Biochemist: Which surface does this minibinder cover on its target, the minor tail protein from Nocardiaceae?

The target sequence, possibly a single domain, is: MRDVVGITILGCDESVWPVAGRYAGTEGVIISEEGIDGILDAPVKVIDDSTPMQVGGTLRGVDYEVRDIVLRFYAFEDEARGLIAGGHLESRLRKAFCHEPDRWNPDFRPTRIKVVTRLSGVRTIEVWLNEAPNVDLTVDPLNDEMFIVAYQLRAYQPMWRSRPDMTFFESTGTSGTGTIEVWNPTDRPLLQRWELTRGTWILPDPTWSGKPNHRAPGGAMPTRTVTLPQITAADGGVTIQMDRSKQHARSATGTPYEARMQGNWLRHVIPPYTPRQELPISVAGAPVATGARAELHMDRLWSRAWGLEWQ

The binder starts as: DEELRRNVERQIKIVERLLGKLRRRPKSDSERDREIEKFLESYLKRLQKLLKELDEEEKRRKR

A model of the two together, with the target as the first chain:
Amino acid sequence: MRDVVGITILGCDESVWPVAGRYAGTEGVIISEEGIDGILDAPVKVIDDSTPMQVGGTLRGVDYEVRDIVLRFYAFEDEARGLIAGGHLESRLRKAFCHEPDRWNPDFRPTRIKVVTRLSGVRTIEVWLNEAPNVDLTVDPLNDEMFIVAYQLRAYQPMWRSRPDMTFFESTGTSGTGTIEVWNPTDRPLLQRWELTRGTWILPDPTWSGKPNHRAPGGAMPTRTVTLPQITAADGGVTIQMDRSKQHARSATGTPYEARMQGNWLRHVIPPYTPRQELPISVAGAPVATGARAELHMDRLWSRAWGLEWQ
Amino acid sequence: DEELRRNVERQIKIVERLLGKLRRRPKSDSERDREIEKFLESYLKRLQKLLKELDEEEKRRKR
């Protein structure tokens, strides 16, 4: 907590609640002294795989369970914020949290906890109410002016997110060969996502090897590539992604692009603590007028709200 | 900035008023009341420290 610059609740109702740091209490709500549980290590069932050469560890093949977080707040009513009956601030705060999506709001975003630390910067996590809040309204002289509430929250995606990165390769004309920069500074495997324009792409898909922060292509298939089926005008463009909850390959127009791959998919995630490096990439058969572009999108997931950077 | 300073000053007033009300309450040997008073005292100290820090930052800007 010493390195924490601030904690902010980003409500599902679009409200903003600074609750720790210099701006704490701007909206009348702060986190109590022991008021946050569950933000550090993620809950795990370990299915471990280790090599004799690793110093420290790479989290591989664990089952990450949903994350339970408890936030305990002190809230101070202030008549200057308008006509406030006892519990009015409690009602405003309660609307920042939700058990389920708002099915009538196409722009709905879940409640997020935003943690800012001096050394790690910004990380966020999406949360949902798991139980009815525990509201303490029993202090008579203060009940119009103050309350204490505990919220029991659940993050179904238990990892913290920092700002994503994107790198790209571009070529003019019908073909091109070059490199694309990749890296993974986090303690979680990178499930990369590719956005590709028309053409026949050869994408890098190496196996990886090495100690943390010294990882490079190595192991069984260090030069593996995947030659994709031609992406045509009818396809419009293709997204390739490693998230197993989603289709591996999807065209912009809904053509059956994945079927044309015939199981020749990208197989290898980018490991934790993989330093910056260039991987080969090429394209042929692109439209001469527009050339070709490949984007590599790198979400940054962390198992903790701060820390775990490799020094 | 100036908005942050006003927010801190407003919170100090609120906490001081709440402490006054809590201390004037007929005595209850309630652990909860003791914990709330302890929290409010601790928070008041943090707010006063922050106000002092803001004053020092302002002096540095003015020379």

Structural biologist: Its two helices cover a hydrophobic patch around the target's Ile30, Tyr74 and Phe76, bordered by acidic loops and Arg22. All structures and binding outcomes here are computed rather than measured.

Biochemist: Should a binder with Leu22Val, Arg25Ile, Leu54Phe and Glu57Ser bind worse than the start?

Structural biologist: Yes, it is predicted to bind far worse, so the start remains the incumbent. Originally, binder Arg25 rests against target Pro141 and Glu57 pairs with target Arg22, while both leucines only graze the surface. The mutant cannot be placed reliably, so its contacts offer no explanation.

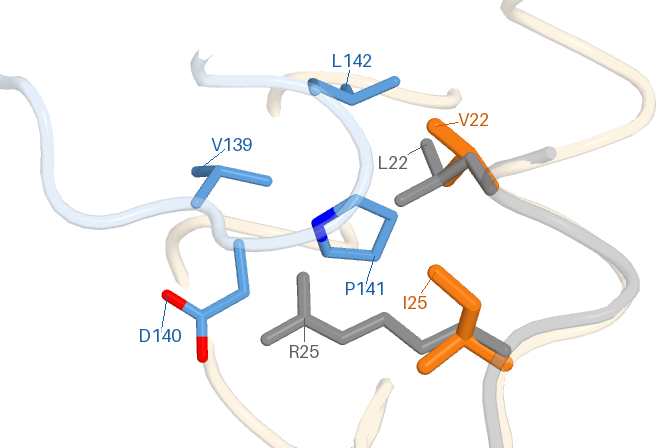
Arg25Ile and Leu22Val are overlaid on the earlier pose near target Pro141 and Leu142, with old side chains gray, new ones orange and target residues blue. Each close-up shows one of several predicted models, with close polar atoms joined by dashes; the text goes by what most predictions agree on, which may be fewer bonds.

Biochemist: Would Glu3Arg, Leu18Ala, Glu41Lys and Ser42Arg be preferred over the incumbent?

Structural biologist: No, the incumbent is predicted to bind better. Binder Leu18 nestles among target Phe76, Leu142, Glu145 and Met146, whereas alanine reaches only Leu142. That loss may outweigh Arg42's new salt bridge to target Glu33. Binder positions 3 and 41 make no lasting contact either way.

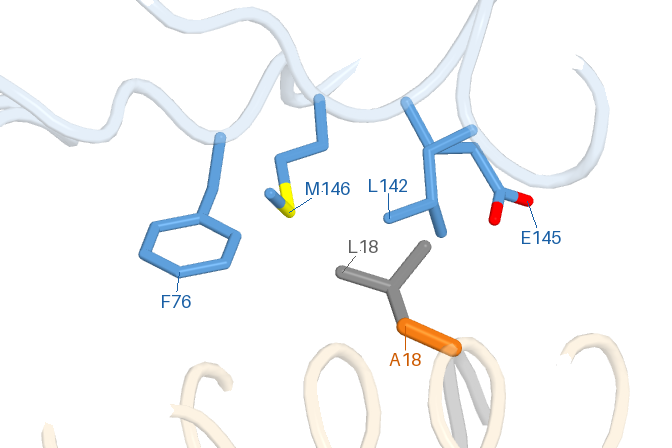
Leu18Ala is shown with target Phe76, Leu142, Glu145 and Met146.

Biochemist: Could Lys21Ala, Arg32Tyr, Glu53His and Glu57Leu boost binding?

Structural biologist: No, predicted binding falls sharply. The original side chains all form salt bridges: Lys21 to target Glu145, Arg32 to target Asp136, and both glutamates to target Arg22. Removing those charges plausibly hurts, though the mutant has no dependable pose to inspect.

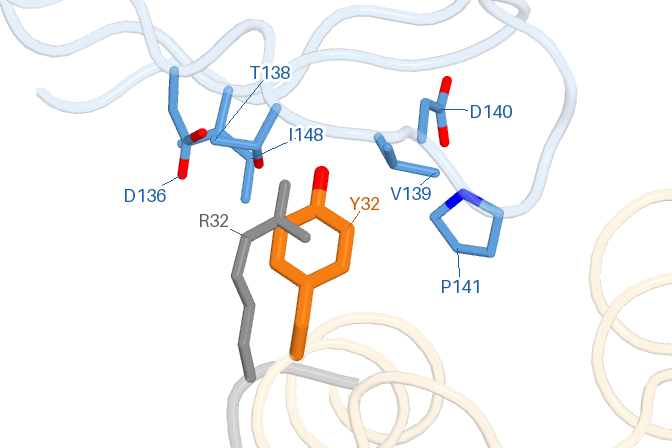
Arg32Tyr is shown near target Asp136, Thr138 and Val139.

Biochemist: Do Arg17Leu, Arg25Tyr, Leu50Thr and Glu57Asp make a weaker binder?

Structural biologist: Yes, weaker in the prediction. Leu17 gives up a salt bridge to target Glu145, and Thr50 only brushes target Arg22, where leucine packed. These seem likelier causes than Tyr25, which still meets target Pro141, or Asp57, which keeps its salt bridge.

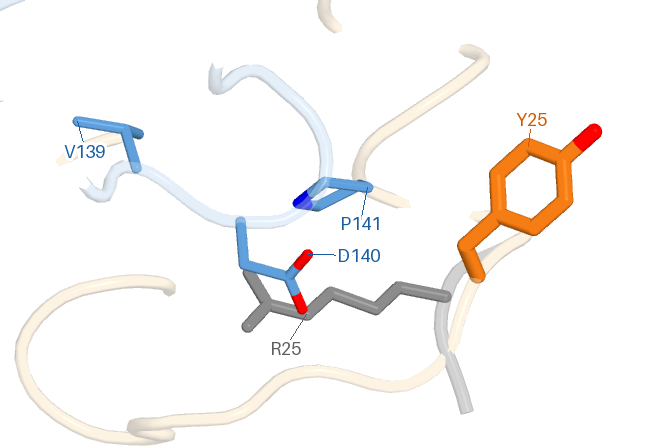
Arg25Tyr is shown beside target Val139, Asp140 and Pro141.

Biochemist: Would Asp33His and Ser42Arg make binding worse or better?

Structural biologist: Better, as modelled, and this mutant becomes the incumbent. Binder Asp33 had no steady partner, but histidine hydrogen-bonds to the backbone of target Asp140. Arg42 lies against target Glu33 and forms a salt bridge where serine hardly reached. Both edits make the binder less negative beside acidic loops, which may help, but neither is tested alone.

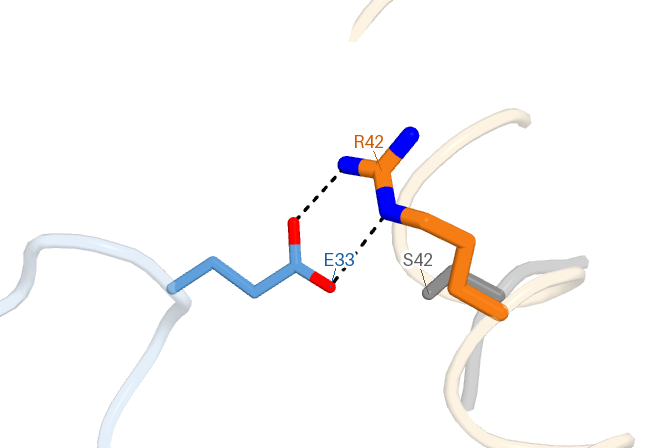
Ser42Arg is shown with target Glu33.

Biochemist: Should adding Arg17Glu, Arg25Asn, Leu40Gln and Leu50Asn weaken that incumbent?

Structural biologist: Yes, predicted binding is far worse. Glu17 puts a negative charge beside target Glu145, probably turning attraction into repulsion. Gln40 still meets target Phe76, but brings a polar amide to an aromatic surface. Asn50 only skims target Arg22, while Asn25 gains contact with target Pro141.

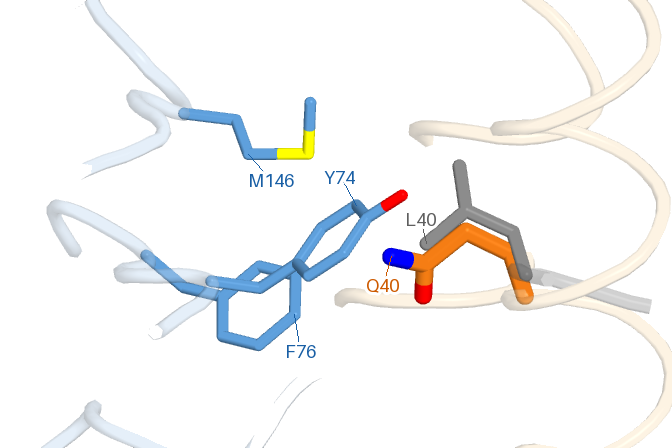
Leu40Gln is shown with target Tyr74, Phe76 and Met146.

Biochemist: Would a mutant with Gln11Leu and Phe39Leu be preferable?

Structural biologist: No, the incumbent is expected to bind better. Leu11 still touches target Gly25 but cannot make glutamine's hydrogen bond to the backbone of target Ala24. Binder Phe39 spans target Ile30, Ser32, Glu33 and Tyr74, whereas leucine retains only Tyr74. Either loss could matter.

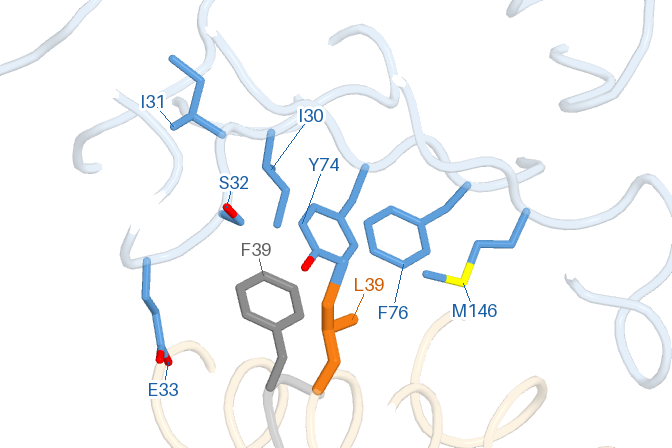
Phe39Leu is shown with target Ile30, Ser32, Glu33 and Tyr74.

Biochemist: Could Asn7Gly, Arg10Lys, Tyr43Leu and Leu50Asp strengthen binding?

Structural biologist: No, computed binding is much poorer, and the binder sits differently. Its position 10 trades a salt bridge with target Asp78 for contact with target Tyr23. Leu43 scarcely reaches target Ile30, and Asp50 leaves target Arg22. Glycine replaces a lightly touching asparagine and may also destabilize the first helix.

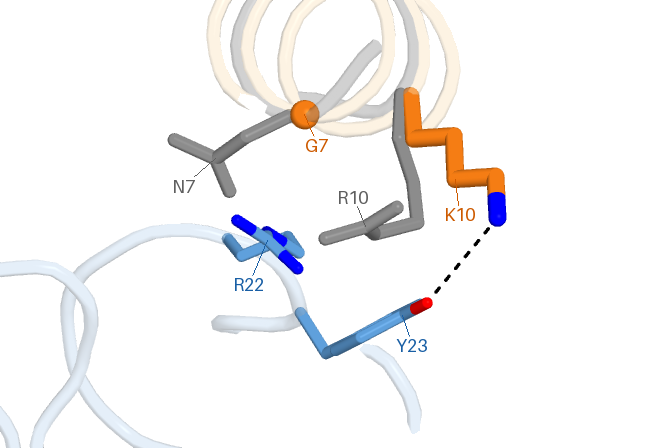
Arg10Lys and Asn7Gly are shown near target Arg22 and Tyr23, with the old binder overlaid on the new pose.

Biochemist: Do Arg10Asp, Leu18Phe, Lys21Asp and Arg32Glu weaken the binder?

Structural biologist: Yes, by a large predicted margin. The charge reversals remove salt bridges to target Asp78, Glu145 and Asp136, and binder Glu32 probably repels that last aspartate. Phe18 keeps target Phe76 but exchanges Leu142 and Glu145 for Asn143 and Met146. Its effect cannot be separated from the charges.

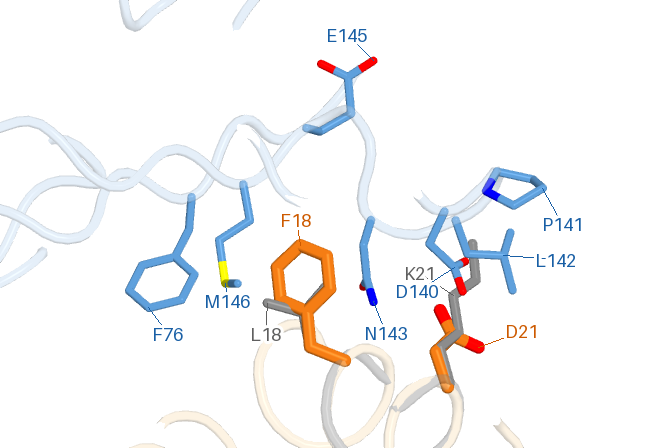
Leu18Phe and Lys21Asp are shown with target Phe76, Leu142, Asn143, Glu145 and Met146.

Biochemist: Would Glu3Trp, Arg32Lys, Glu35Arg and Tyr43Arg leave binding worse or better?

Structural biologist: Better, by prediction, and all four carry forward into the new incumbent. Trp3 lays its broad ring against target Tyr23 and Thr26, where glutamate had no stable contact. Lys32 keeps the bridge to target Asp136, adding a backbone hydrogen bond to target Thr138 and contact with Ile148. Arg43 retains target Ile30 and bonds to the backbone of target Ala24, as binder Gln11 loses that bond. The previously unengaged position 35 just grazes target Glu33 and Tyr74. The credit belongs to the group.

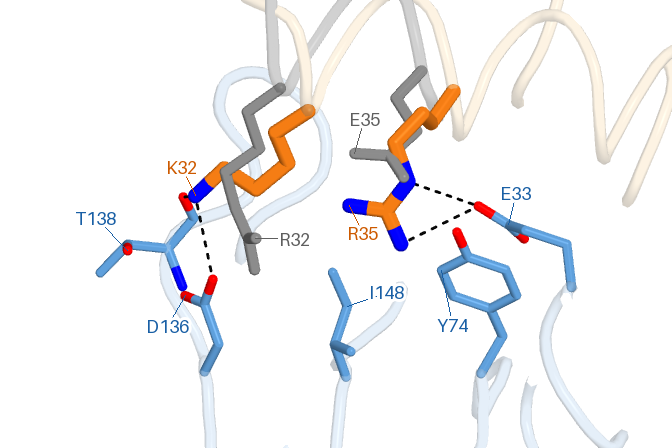
Arg32Lys and Glu35Arg are shown with target Glu33, Tyr74, Asp136, Thr138 and Ile148.

Biochemist: Should a mutant with Ile14Val, Lys21Asn, Leu22Val and Lys32Arg bind worse than this incumbent?

Structural biologist: Yes, far worse in the model. The shorter Val14 and Asn21 largely withdraw from target Asp78 and Glu145, respectively, costing the Glu145 bridge, although Val22 gains target Leu142. Arg32 still pairs with target Asp136 but swaps Thr138 and Ile148 for Val139. Reach and shape may matter alongside charge.

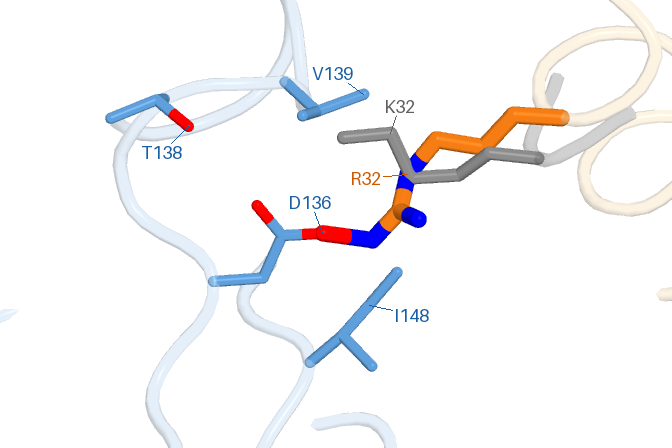
Lys32Arg is shown with target Asp136, Thr138, Val139 and Ile148.

Biochemist: Would Asp1Ser and His33Gln be preferred?

Structural biologist: No, predicted binding is about the same, so the incumbent stays. Neither residue at binder position 1 engages the target steadily. Gln33 preserves the hydrogen bond to the backbone of target Asp140, which may explain why it is tolerated.

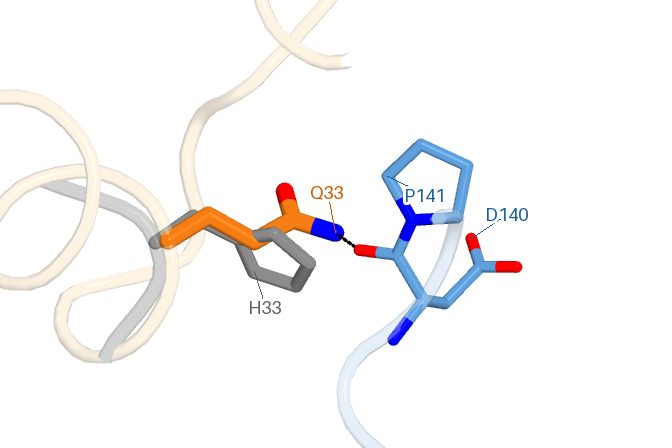
His33Gln is shown beside target Asp140 and Pro141.

Biochemist: Could Lys32Tyr and Leu50Ala raise affinity?

Structural biologist: No, they are expected to lower it. Tyr32 offers target Asp136 a hydrogen bond in place of a salt bridge and loses target Thr138 and Ile148. Ala50 appears too short to reach target Arg22. Either edit could be responsible.

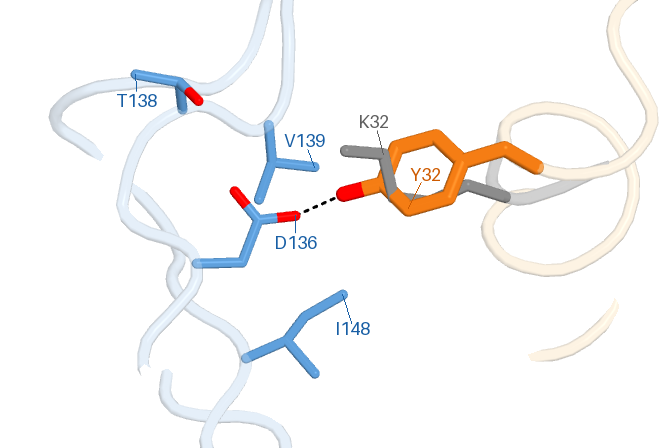
Lys32Tyr is shown with target Asp136, Thr138, Val139 and Ile148.

Biochemist: Do Arg25Leu and Leu40Arg make binding weaker?

Structural biologist: Yes, much weaker as computed, with no trustworthy placement for the mutant. In the incumbent, Arg25 only brushes target Pro141, while Leu40 sits against target Phe76. Burying a charge in that hydrophobic patch could be costly, but this is conjecture.

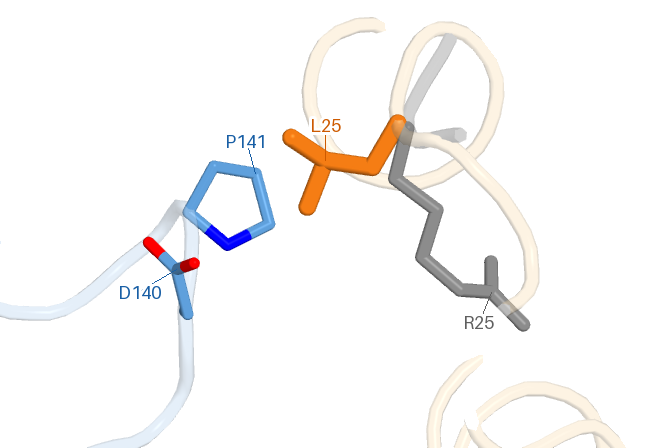
Arg25Leu is overlaid on the earlier pose near target Asp140 and Pro141.

Biochemist: Would Asn7Thr, Leu18Asn, His33Tyr and Phe39Trp make binding worse or better?

Structural biologist: Far worse, according to the prediction. Thr7 loses a hydrogen bond to the backbone of target Thr26, and polar Asn18 gives up most of leucine's packing around target Phe76 and Leu142. Tyr33 bonds to the target backbone at Thr138 instead of Asp140. Trp39 keeps phenylalanine's partners and adds target Glu33, so the damage may lie elsewhere.

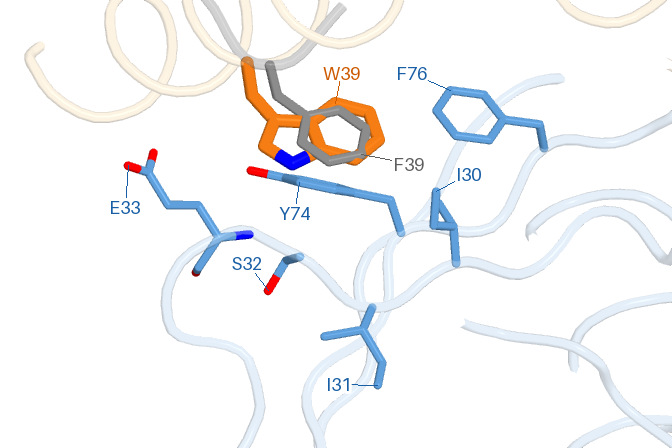
Phe39Trp is shown with target Ile30, Glu33, Tyr74 and Phe76.

Biochemist: Which design comes out best overall?

Structural biologist: The incumbent carrying Glu3Trp, Arg32Lys, Asp33His, Glu35Arg, Ser42Arg and Tyr43Arg. It is predicted to bind better than the start, with a confidently modelled interface.

Its sequence is: DEWLRRNVERQIKIVERLLGKLRRRPKSDSEKHRRIEKFLERRLKRLQKLLKELDEEEKRRKR

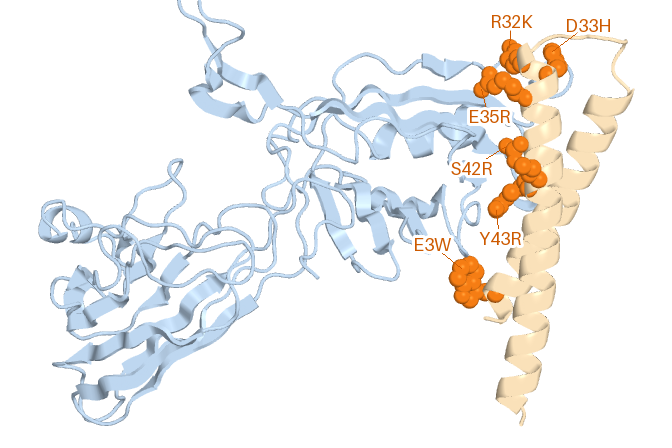
The final complex shows the target in pale blue and the binder in pale orange, with side chains that differ from the start as orange spheres.

Biochemist: What does this target want from a binder?

Structural biologist: Because edits come in groups, individual preferences are inferences. The predictions favor a hydrophobic center, with binder Leu18, Ile36, Phe39 and Leu40 covering the region around target Tyr74 and Phe76. Around it they favor positive side chains: Arg10 for target Asp78, Arg17 and Lys21 for target Glu145, Lys32 for target Asp136, and perhaps Arg42 near target Glu33.

They also favor hydrogen bonds to the target backbone from Asn7, Arg43 and histidine or glutamine at 33. Along the target's loop from Arg22 to Thr26, binder Trp3, Leu4 and Leu50 provide packing, and Glu57 supplies a complementary charge. They disfavor acids facing the acidic loops, polar or charged replacements in the hydrophobic center, and smaller side chains at binder positions 18, 39 and 50.